Scientist: The target is an NTP pyrophosphohydrolase from Acholeplasmataceae, containing a Zn-finger and probably nucleic-acid-binding.

Target sequence: MSYISDIRKFVNHAPIFMPASAAIIVKYDKILLQQRSDNLKWGLHGGSMELGETLEETLIREVKEETNLDILSYCFFKNYSGKDFKITYPNGDVCYVIDHIYVVDQYKGDLKPQKNEVKTLQWFSFDEIPWDDLMHHNKIILKDFMKSLGK

Starting minibinder: SPLSEDQRQFVRLLGRINYFAAAYRLEKAGLANDEAAKRIALKALPNVPPGFTPEQRVELEAVFREGVEEARQ

Predicted starting complex, target first:
Amino acid sequence: MSYISDIRKFVNHAPIFMPASAAIIVKYDKILLQQRSDNLKWGLHGGSMELGETLEETLIREVKEETNLDILSYCFFKNYSGKDFKITYPNGDVCYVIDHIYVVDQYKGDLKPQKNEVKTLQWFSFDEIPWDDLMHHNKIILKDFMKSLGK
Amino acid sequence: SPLSEDQRQFVRLLGRINYFAAAYRLEKAGLANDEAAKRIALKALPNVPPGFTPEQRVELEAVFREGVEEARQ
């Protein structure tokens, strides 16, 4: 049971702000991406804050839930908001995401996609990122990150 | 202006990531034990990302290299 799902009982599909954390997870020359079960697009790992959480607690919880990985260290990258971070989900829900992006290169555990939420977890080389199949807001984030890497 | 700790940690992480990516590509190419190829690849690593002042870049080049060295160990 999540704060957003509780709010939806009152506001239905109406636009809401969604403060969130998400992870760019890196190993070697690869980034871990997830394929969403609902629209089959690729994206980062993360989700909305629960009441009382810090952004970092949200990051750790969502990555564990969605990938089964335990983060050992993280580094803040950048935050995002505005028109390009408006998401209309397949069920009609609209969110304006206030997204806080962290980079993770140290973690432990074995990958396990979250049942019913994540169809596939896959490592993509920096040269093989599926740009045309990413969620729009994640494409923006990953383009910025690749520039920071010198790519 | 002084660099924040977040900026330092991010640039150090970029050093680690770039090193691991380069080392992995050398290994895939069968060049993991080729000292000349390793030297060239390390020299070709990017330094500081865009978005910093010239003064900040001087300090961040050292921080980036700390990240590279941390990853080598």
């Amino acid at each position: 049971m999540s704060y957003i799902s509780d709010i939806r009982k009152f506001v239905n599909h109406a636009p809401i702000f969604m403060p969130a954390s998400a992870a760019i997870i890196v190993k070697y020359d690869k980034i871990l991406l997830q394929q969403r079960s609902d629209n089959l697009k690729w994206g980062l790992h993360g989700g909305s804050m629960e009441l009382g959480e810090t952004l970092e607690e949200t990051l750790i919880r969502e990555v564990k839930e969605e990938t089964n990985l335990d983060i050992l260290s993280y580094c803040f990258f950048k935050n995002y908001s505005g028109k390009d971070f408006k998401i209309t989900y397949p069920n009609g829900d609209v969110c304006y995401v206030i997204d806080h992006i962290y980079v993770v290169d140290q973690y432990k555990g074995d990958l396990k996609p979250q049942k019913n939420e994540v169809k596939t977890l896959q490592w993509f080389s920096f040269d093989e990122i599926p740009w045309d199949d990413l969620m729009h807001h994640n494409k923006i984030i990953l383009k910025d990150f690749m520039k920071s890497l010198g790519k | 202006s002084p660099l924040s700790e977040d900026q330092r940690q991010f640039v150090r992480l970029l050093g680690r990531i770039n090193y691991f990516a380069a080392a992995y590509r050398l290994e895939k190419a069968g060049l993991a034990n080729d000292e000349a190829a390793k030297r060239i690849a390390l020299k070709a690593l990017p330094n500081v990302p865009p978005g910093f002042t010239p003064e900040q870049r001087v300090e961040l080049e050292a921080v980036f290299r700390e990240g590279v060295e941390e990853a080598r160990q």

All structures and binding outcomes discussed here are computed predictions, not measurements.

What does Leu13Val, in the binder's first helix, do?

Colleague: It is predicted to stabilize the complex, so this design becomes the parent sequence. Leucine rests against the target's Val103 and Asp105, whereas valine meets Cys75. Binder Phe10 now reaches target Val103, and binder Asp6 reaches target Phe76. The shorter side chain may let the helix settle closer.

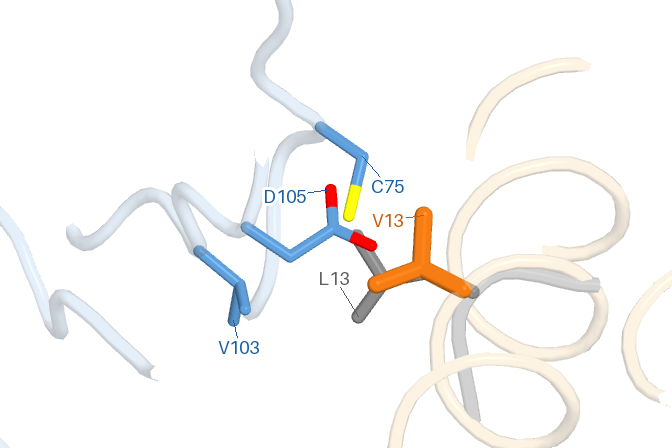
Leu13Val, with the old side chain in gray, the new one in orange, and target Cys75, Val103 and Asp105 in blue. Here and below, any dashes link polar atoms that lie close in one sampled model; a bond that most other predictions lack is treated as absent in the text.

Scientist: What about Ala21Gln, further along that helix?

Colleague: It underperforms in silico, and alanine stays. Glutamine keeps the contact with target Asp29, adds Phe126 and hydrogen-bonds to Lys151. Elsewhere, binder Phe20 gains target Tyr28, while binder Pro46 loses target Gly150. Fitting the longer side chain may cost more than its new contacts return.

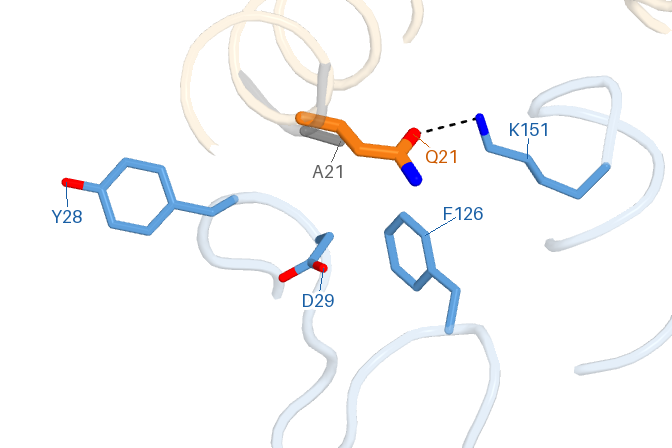
Ala21Gln with target Tyr28, Asp29, Phe126 and Lys151.

Scientist: And Arg25Asp, also in the first helix?

Colleague: That swap is predicted to destabilize the complex greatly and is dropped. In the parent sequence, arginine forms salt bridges with the target's Asp29 and Asp127. Aspartate removes them and puts a negative charge beside Asp29, probably turning attraction into repulsion.

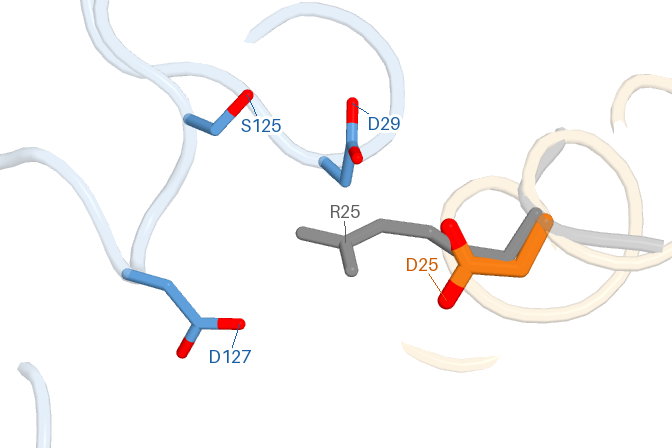
Arg25Asp beside target Asp29, Ser125 and Asp127.

Scientist: How does Asn18Lys fare, in the middle of that helix?

Colleague: It performs about the same in silico, so asparagine remains. Where asparagine only grazes target Leu149, lysine lies against it and hydrogen-bonds to its backbone. However, binder Leu14 and Pro46 lose their respective contacts with target Leu149 and Gly150, which may cancel the gain.

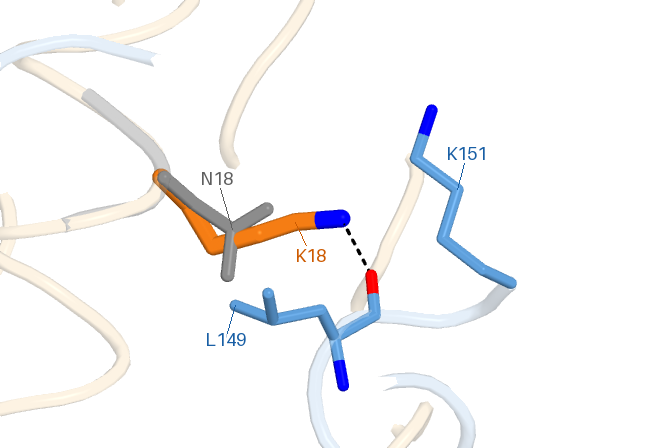
Asn18Lys with target Leu149 and Lys151.

Scientist: What happens with Pro46Leu, in the binder's second helix?

Colleague: The design underperforms badly in silico and is set aside. Proline sits against target Gly150, but leucine finds no lasting partner. Binder Asp6 and Pro49 also come away from target Phe76 and Ser148, although binder Phe20 gains target Tyr28. Such scattered changes suggest that the whole binder shifts.

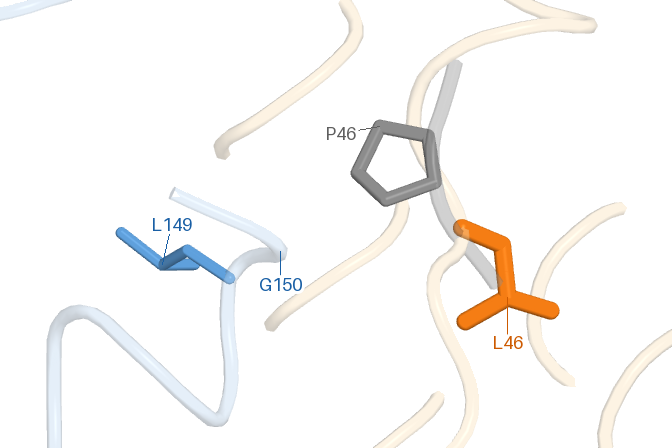
Pro46Leu near target Leu149 and Gly150.

Scientist: What about Arg16Glu + Phe20Ala, back in the first helix?

Colleague: Together they are predicted to destabilize the complex severely, and neither is kept. In the parent sequence, Arg16 forms a salt bridge with target Asp105, and Phe20 just brushes target Tyr28. The variant cannot be placed reliably on the target. Glutamate facing aspartate is a plausible cause, but this design cannot separate the two swaps.

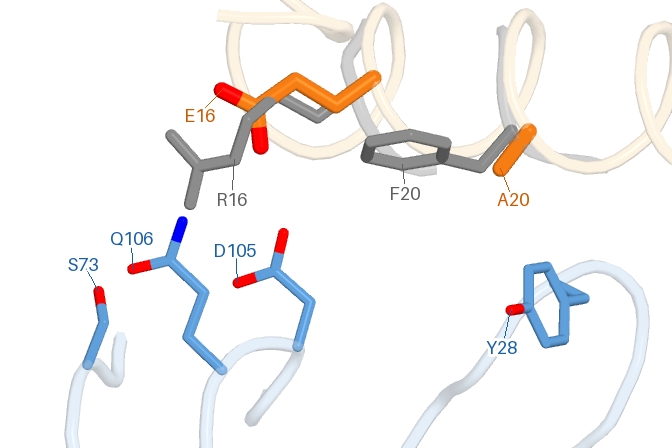
Arg16Glu + Phe20Ala laid onto the parent's pose, with target Tyr28, Ser73, Asp105 and Gln106.

Scientist: And Asp6Ile, near the start of that helix?

Colleague: Predicted stability is essentially unchanged, and aspartate stays. Either side chain leans on target Phe76, so a hydrophobic one brings no evident benefit. Meanwhile, the contact with target Gly150 passes from binder Pro46 to its neighbor Asn47.

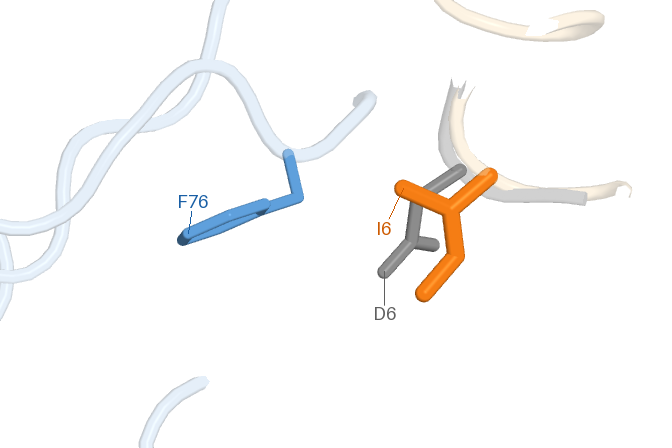
Asp6Ile beside target Phe76.

Scientist: How does Arg16Ser + Arg25Tyr compare?

Colleague: It underperforms the parent sequence by a wide margin in silico, so both arginines remain. No dependable binding arrangement emerges. Neutral side chains cannot replace the salt bridges from Arg16 to target Asp105 or from Arg25 to target Asp29 and Asp127. That loss probably matters, though each swap's share is unclear.

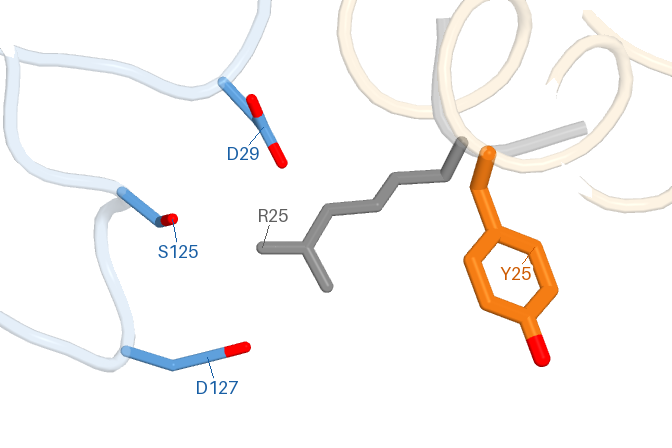
Arg25Tyr laid onto the parent's pose, with target Asp29, Ser125 and Asp127.

Scientist: What about Pro46Asn + Val63Ile, in the second and third helices?

Colleague: This design outperforms in silico and becomes the parent sequence. Asn46 has no persistent target contact, nor does position 63 before or after the swap. However, the binder's loop residue Asn47 now rests on target Gly150 and hydrogen-bonds to its backbone, and binder Tyr24 gains a hydrogen bond to target Lys30. The benefit looks indirect, perhaps through a freer loop or altered internal packing, and neither swap can take the credit alone.

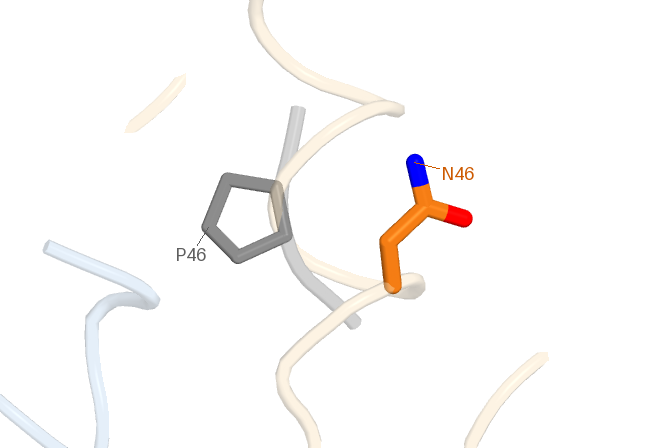
Pro46Asn with the old binder laid onto the new pose and no target residue close enough to draw.

Scientist: What does Ile17Val + Tyr24Phe do in the first helix?

Colleague: The pair is predicted to destabilize the complex and is not carried forward. Valine still touches target Val26 and Leu149, with less bulk than isoleucine. Phenylalanine stays against target Tyr28, Asp29 and Lys30 but lacks the hydroxyl for hydrogen bonding to that lysine. Looser hydrophobic packing, the missing bond or both could be responsible.

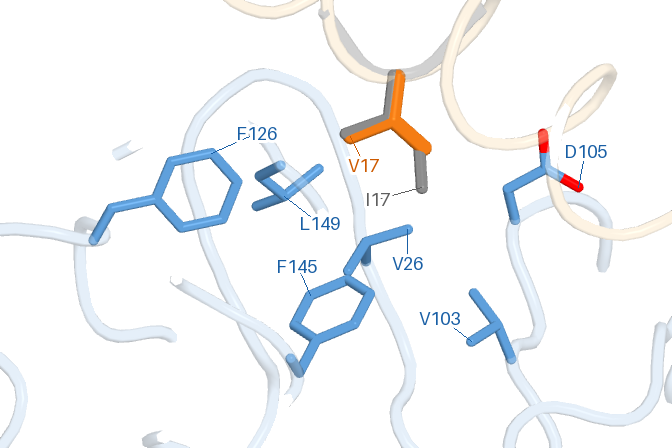
Ile17Val among target residues including Val26, Val103, Phe145 and Leu149.

Scientist: And Asp6Gln?

Colleague: It is roughly level in silico, leaving the parent sequence as it is. Glutamine contacts target Phe76 just as aspartate does, which again suggests that this contact does not need a negative charge.

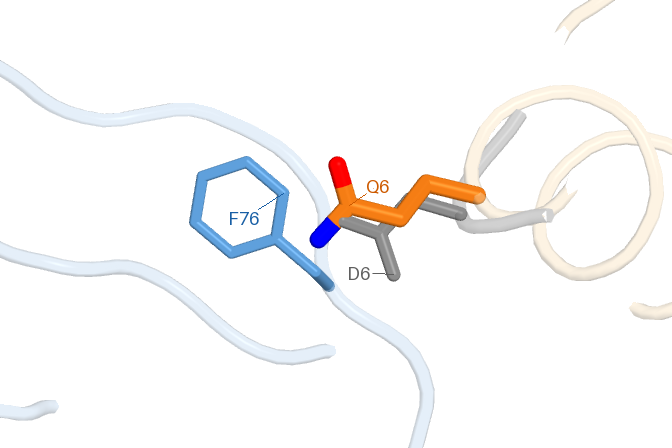
Asp6Gln beside target Phe76.

Scientist: What comes of Asp6Tyr + Ile17Met?

Colleague: A large destabilization is predicted, and both swaps are discarded. In the parent sequence, Asp6 meets target Phe76 and Ile17 meets target Val26 and Leu149, but the variant's placement is too uncertain to assign contacts. Flexible methionine may fit less well than branched isoleucine, or tyrosine may be too bulky at position 6.

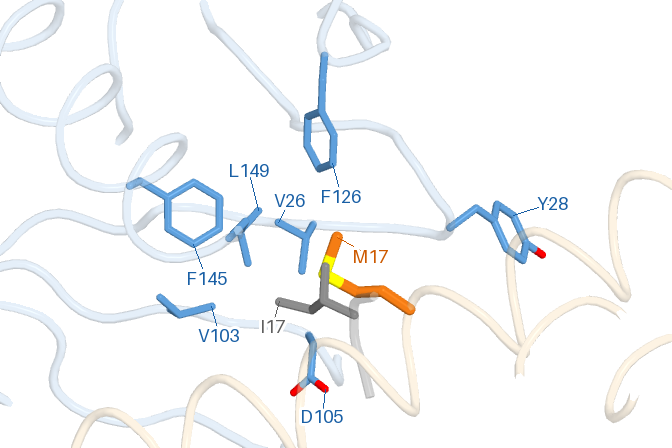
Ile17Met among target residues including Val26, Tyr28, Phe126 and Leu149.

Scientist: How about Asp6Leu + Leu14Asn, both in the first helix?

Colleague: This design underperforms heavily in silico and is not kept. Leu14 normally lies against target Ser148 and Leu149, while the variant has no well-defined position on the target. Since position 6 tolerates isoleucine and glutamine, suspicion falls on asparagine, a poor helix former, but the pairing leaves that unproven.

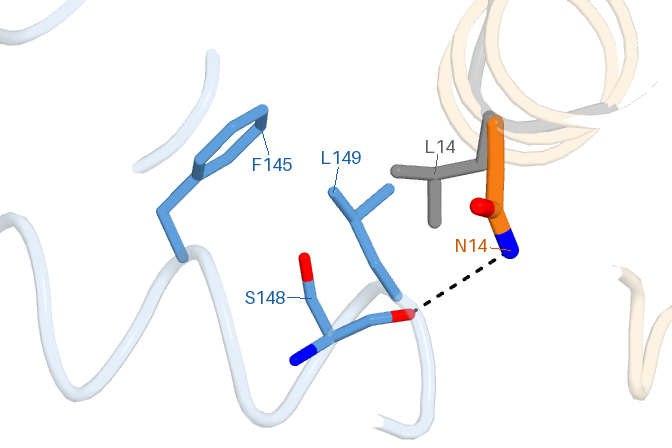
Leu14Asn with target Phe145, Ser148 and Leu149.

Scientist: What does Arg16His do on its own?

Colleague: It is predicted to destabilize the complex sharply, so arginine stays. The model no longer settles on a binding arrangement. Histidine is shorter and mostly uncharged at neutral pH, making it an unlikely substitute in the salt bridge to target Asp105.

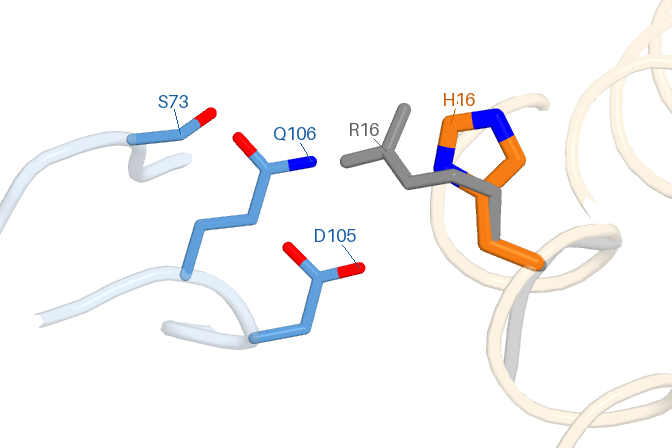
Arg16His laid onto the parent's pose, with target Ser73, Asp105 and Gln106.

Scientist: And Arg16Ser alone?

Colleague: It also underperforms greatly in silico and is dropped, again with no reliable placement. Serine has neither arginine's reach nor its charge. These single swaps show that changing position 16 is enough to upset the modelled complex, most likely by removing the pairing with target Asp105.

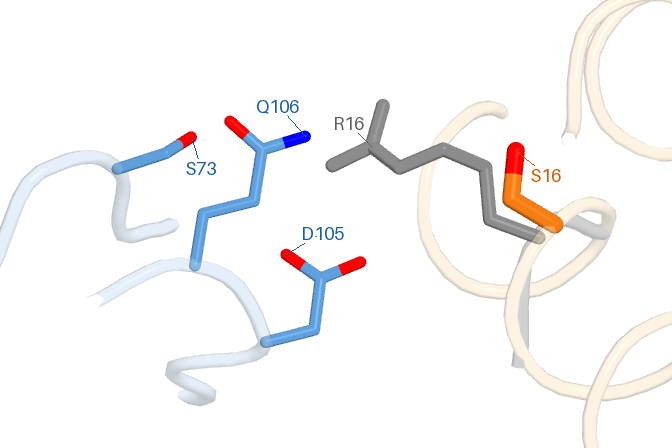
Arg16Ser laid onto the parent's pose, with target Ser73, Asp105 and Gln106.

Scientist: What about Asn18Tyr + Ala21Tyr?

Colleague: The combination is predicted to destabilize the complex strongly, and the parent sequence stands. There, Asn18 now hydrogen-bonds to the backbone of target Leu149, and Ala21 sits against target Asp29. The variant's contacts cannot be read with confidence. The large rings may crowd this part of the interface, though either one could be responsible.

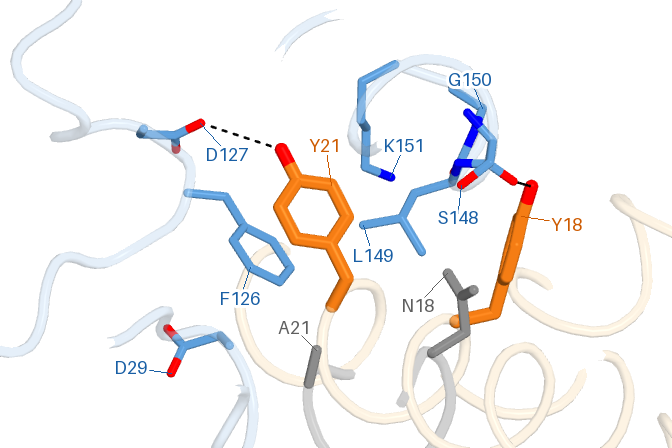
Asn18Tyr + Ala21Tyr with target residues including Asp29, Phe126, Leu149 and Lys151.

Scientist: How does Leu14Ser fare?

Colleague: It outperforms in silico and becomes the parent sequence. Serine only skims target Ser148 and Leu149, where leucine makes fuller contact. Binder Asn18 gains a hydrogen bond to target Lys151, while binder Tyr24 loses its bond to target Lys30. These contacts do not fully explain the gain, although a smaller residue may give the target's C-terminal end room to settle. It also suggests that polarity at position 14 cannot alone explain the Asp6Leu + Leu14Asn result.

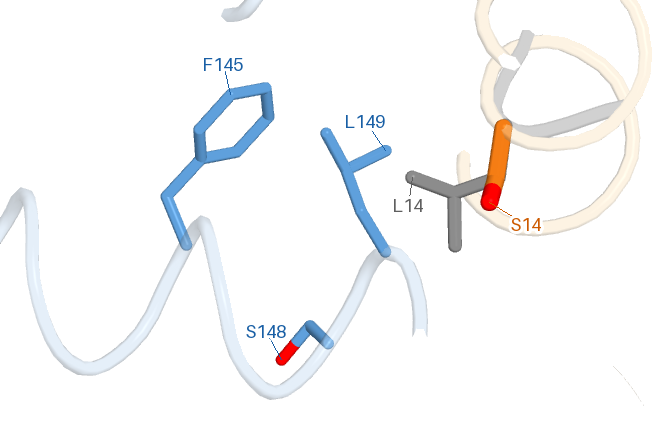
Leu14Ser with target Phe145, Ser148 and Leu149.

Scientist: And Asp6Leu + Ile17Ser?

Colleague: That design underperforms severely in silico, and neither swap is adopted. It yields no trustworthy bound structure. Serine would take away the hydrophobic surface that Ile17 offers target Val26 and Leu149, a likely cause. Still, Asp6Leu, beside target Phe76, appears only in pairs that fare badly, so it cannot be cleared.

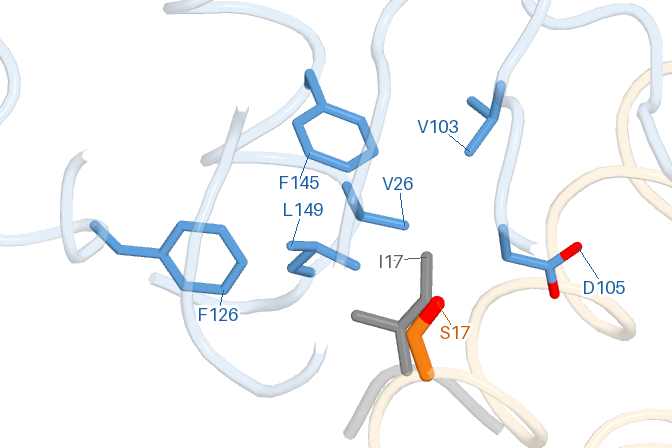
Ile17Ser among target residues including Val26, Val103, Phe145 and Leu149.

Scientist: Which design ranks best overall?

Colleague: The one carrying Leu13Val + Leu14Ser + Pro46Asn + Val63Ile, which far outperforms the starting binder in silico and has a confidently predicted interface.

Its sequence is: SPLSEDQRQFVRVSGRINYFAAAYRLEKAGLANDEAAKRIALKALNNVPPGFTPEQRVELEAIFREGVEEARQ

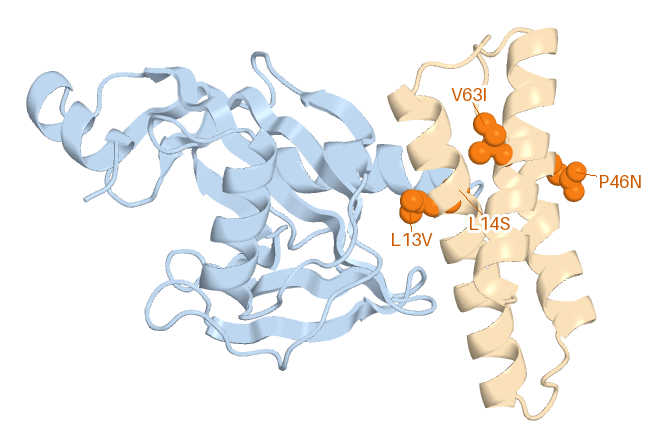
The whole final complex, with the target in pale blue, the binder in pale orange and side chains that differ from the start as orange spheres.

Scientist: So what does this target want from a binder?

Colleague: The predictions favor a first helix that combines hydrophobic contacts with long, positively charged side chains. Binder Phe10 lies against target Cys75, Phe77, Val103, Phe145 and Ser148, though no swap tests it. Binder Ile17 covers target Val26 and Leu149, and every design replacing it underperforms, always alongside another swap. The clearest evidence is for Arg16, paired with target Asp105, and Arg25, paired with target Asp29 and Asp127.

Around these, the predictions favor small binder residues: valine at 13, serine at 14 and alanine at 21. Binder Asn18 and Asn47 supply hydrogen bonds to the target's end, from Leu149 to Lys151, and binder Tyr24 sets an aromatic ring against target Tyr28 and Asp29. Asn46 and Ile63 are favored as a pair, while position 6 accepts aspartate, isoleucine or glutamine about equally.

They argue against removing the positive charge at 16, reversing it at 25, enlarging residue 21 or placing leucine at 46. Extra contacts from a swapped residue do not guarantee better predicted binding, so judge each swap by what happens across the whole interface.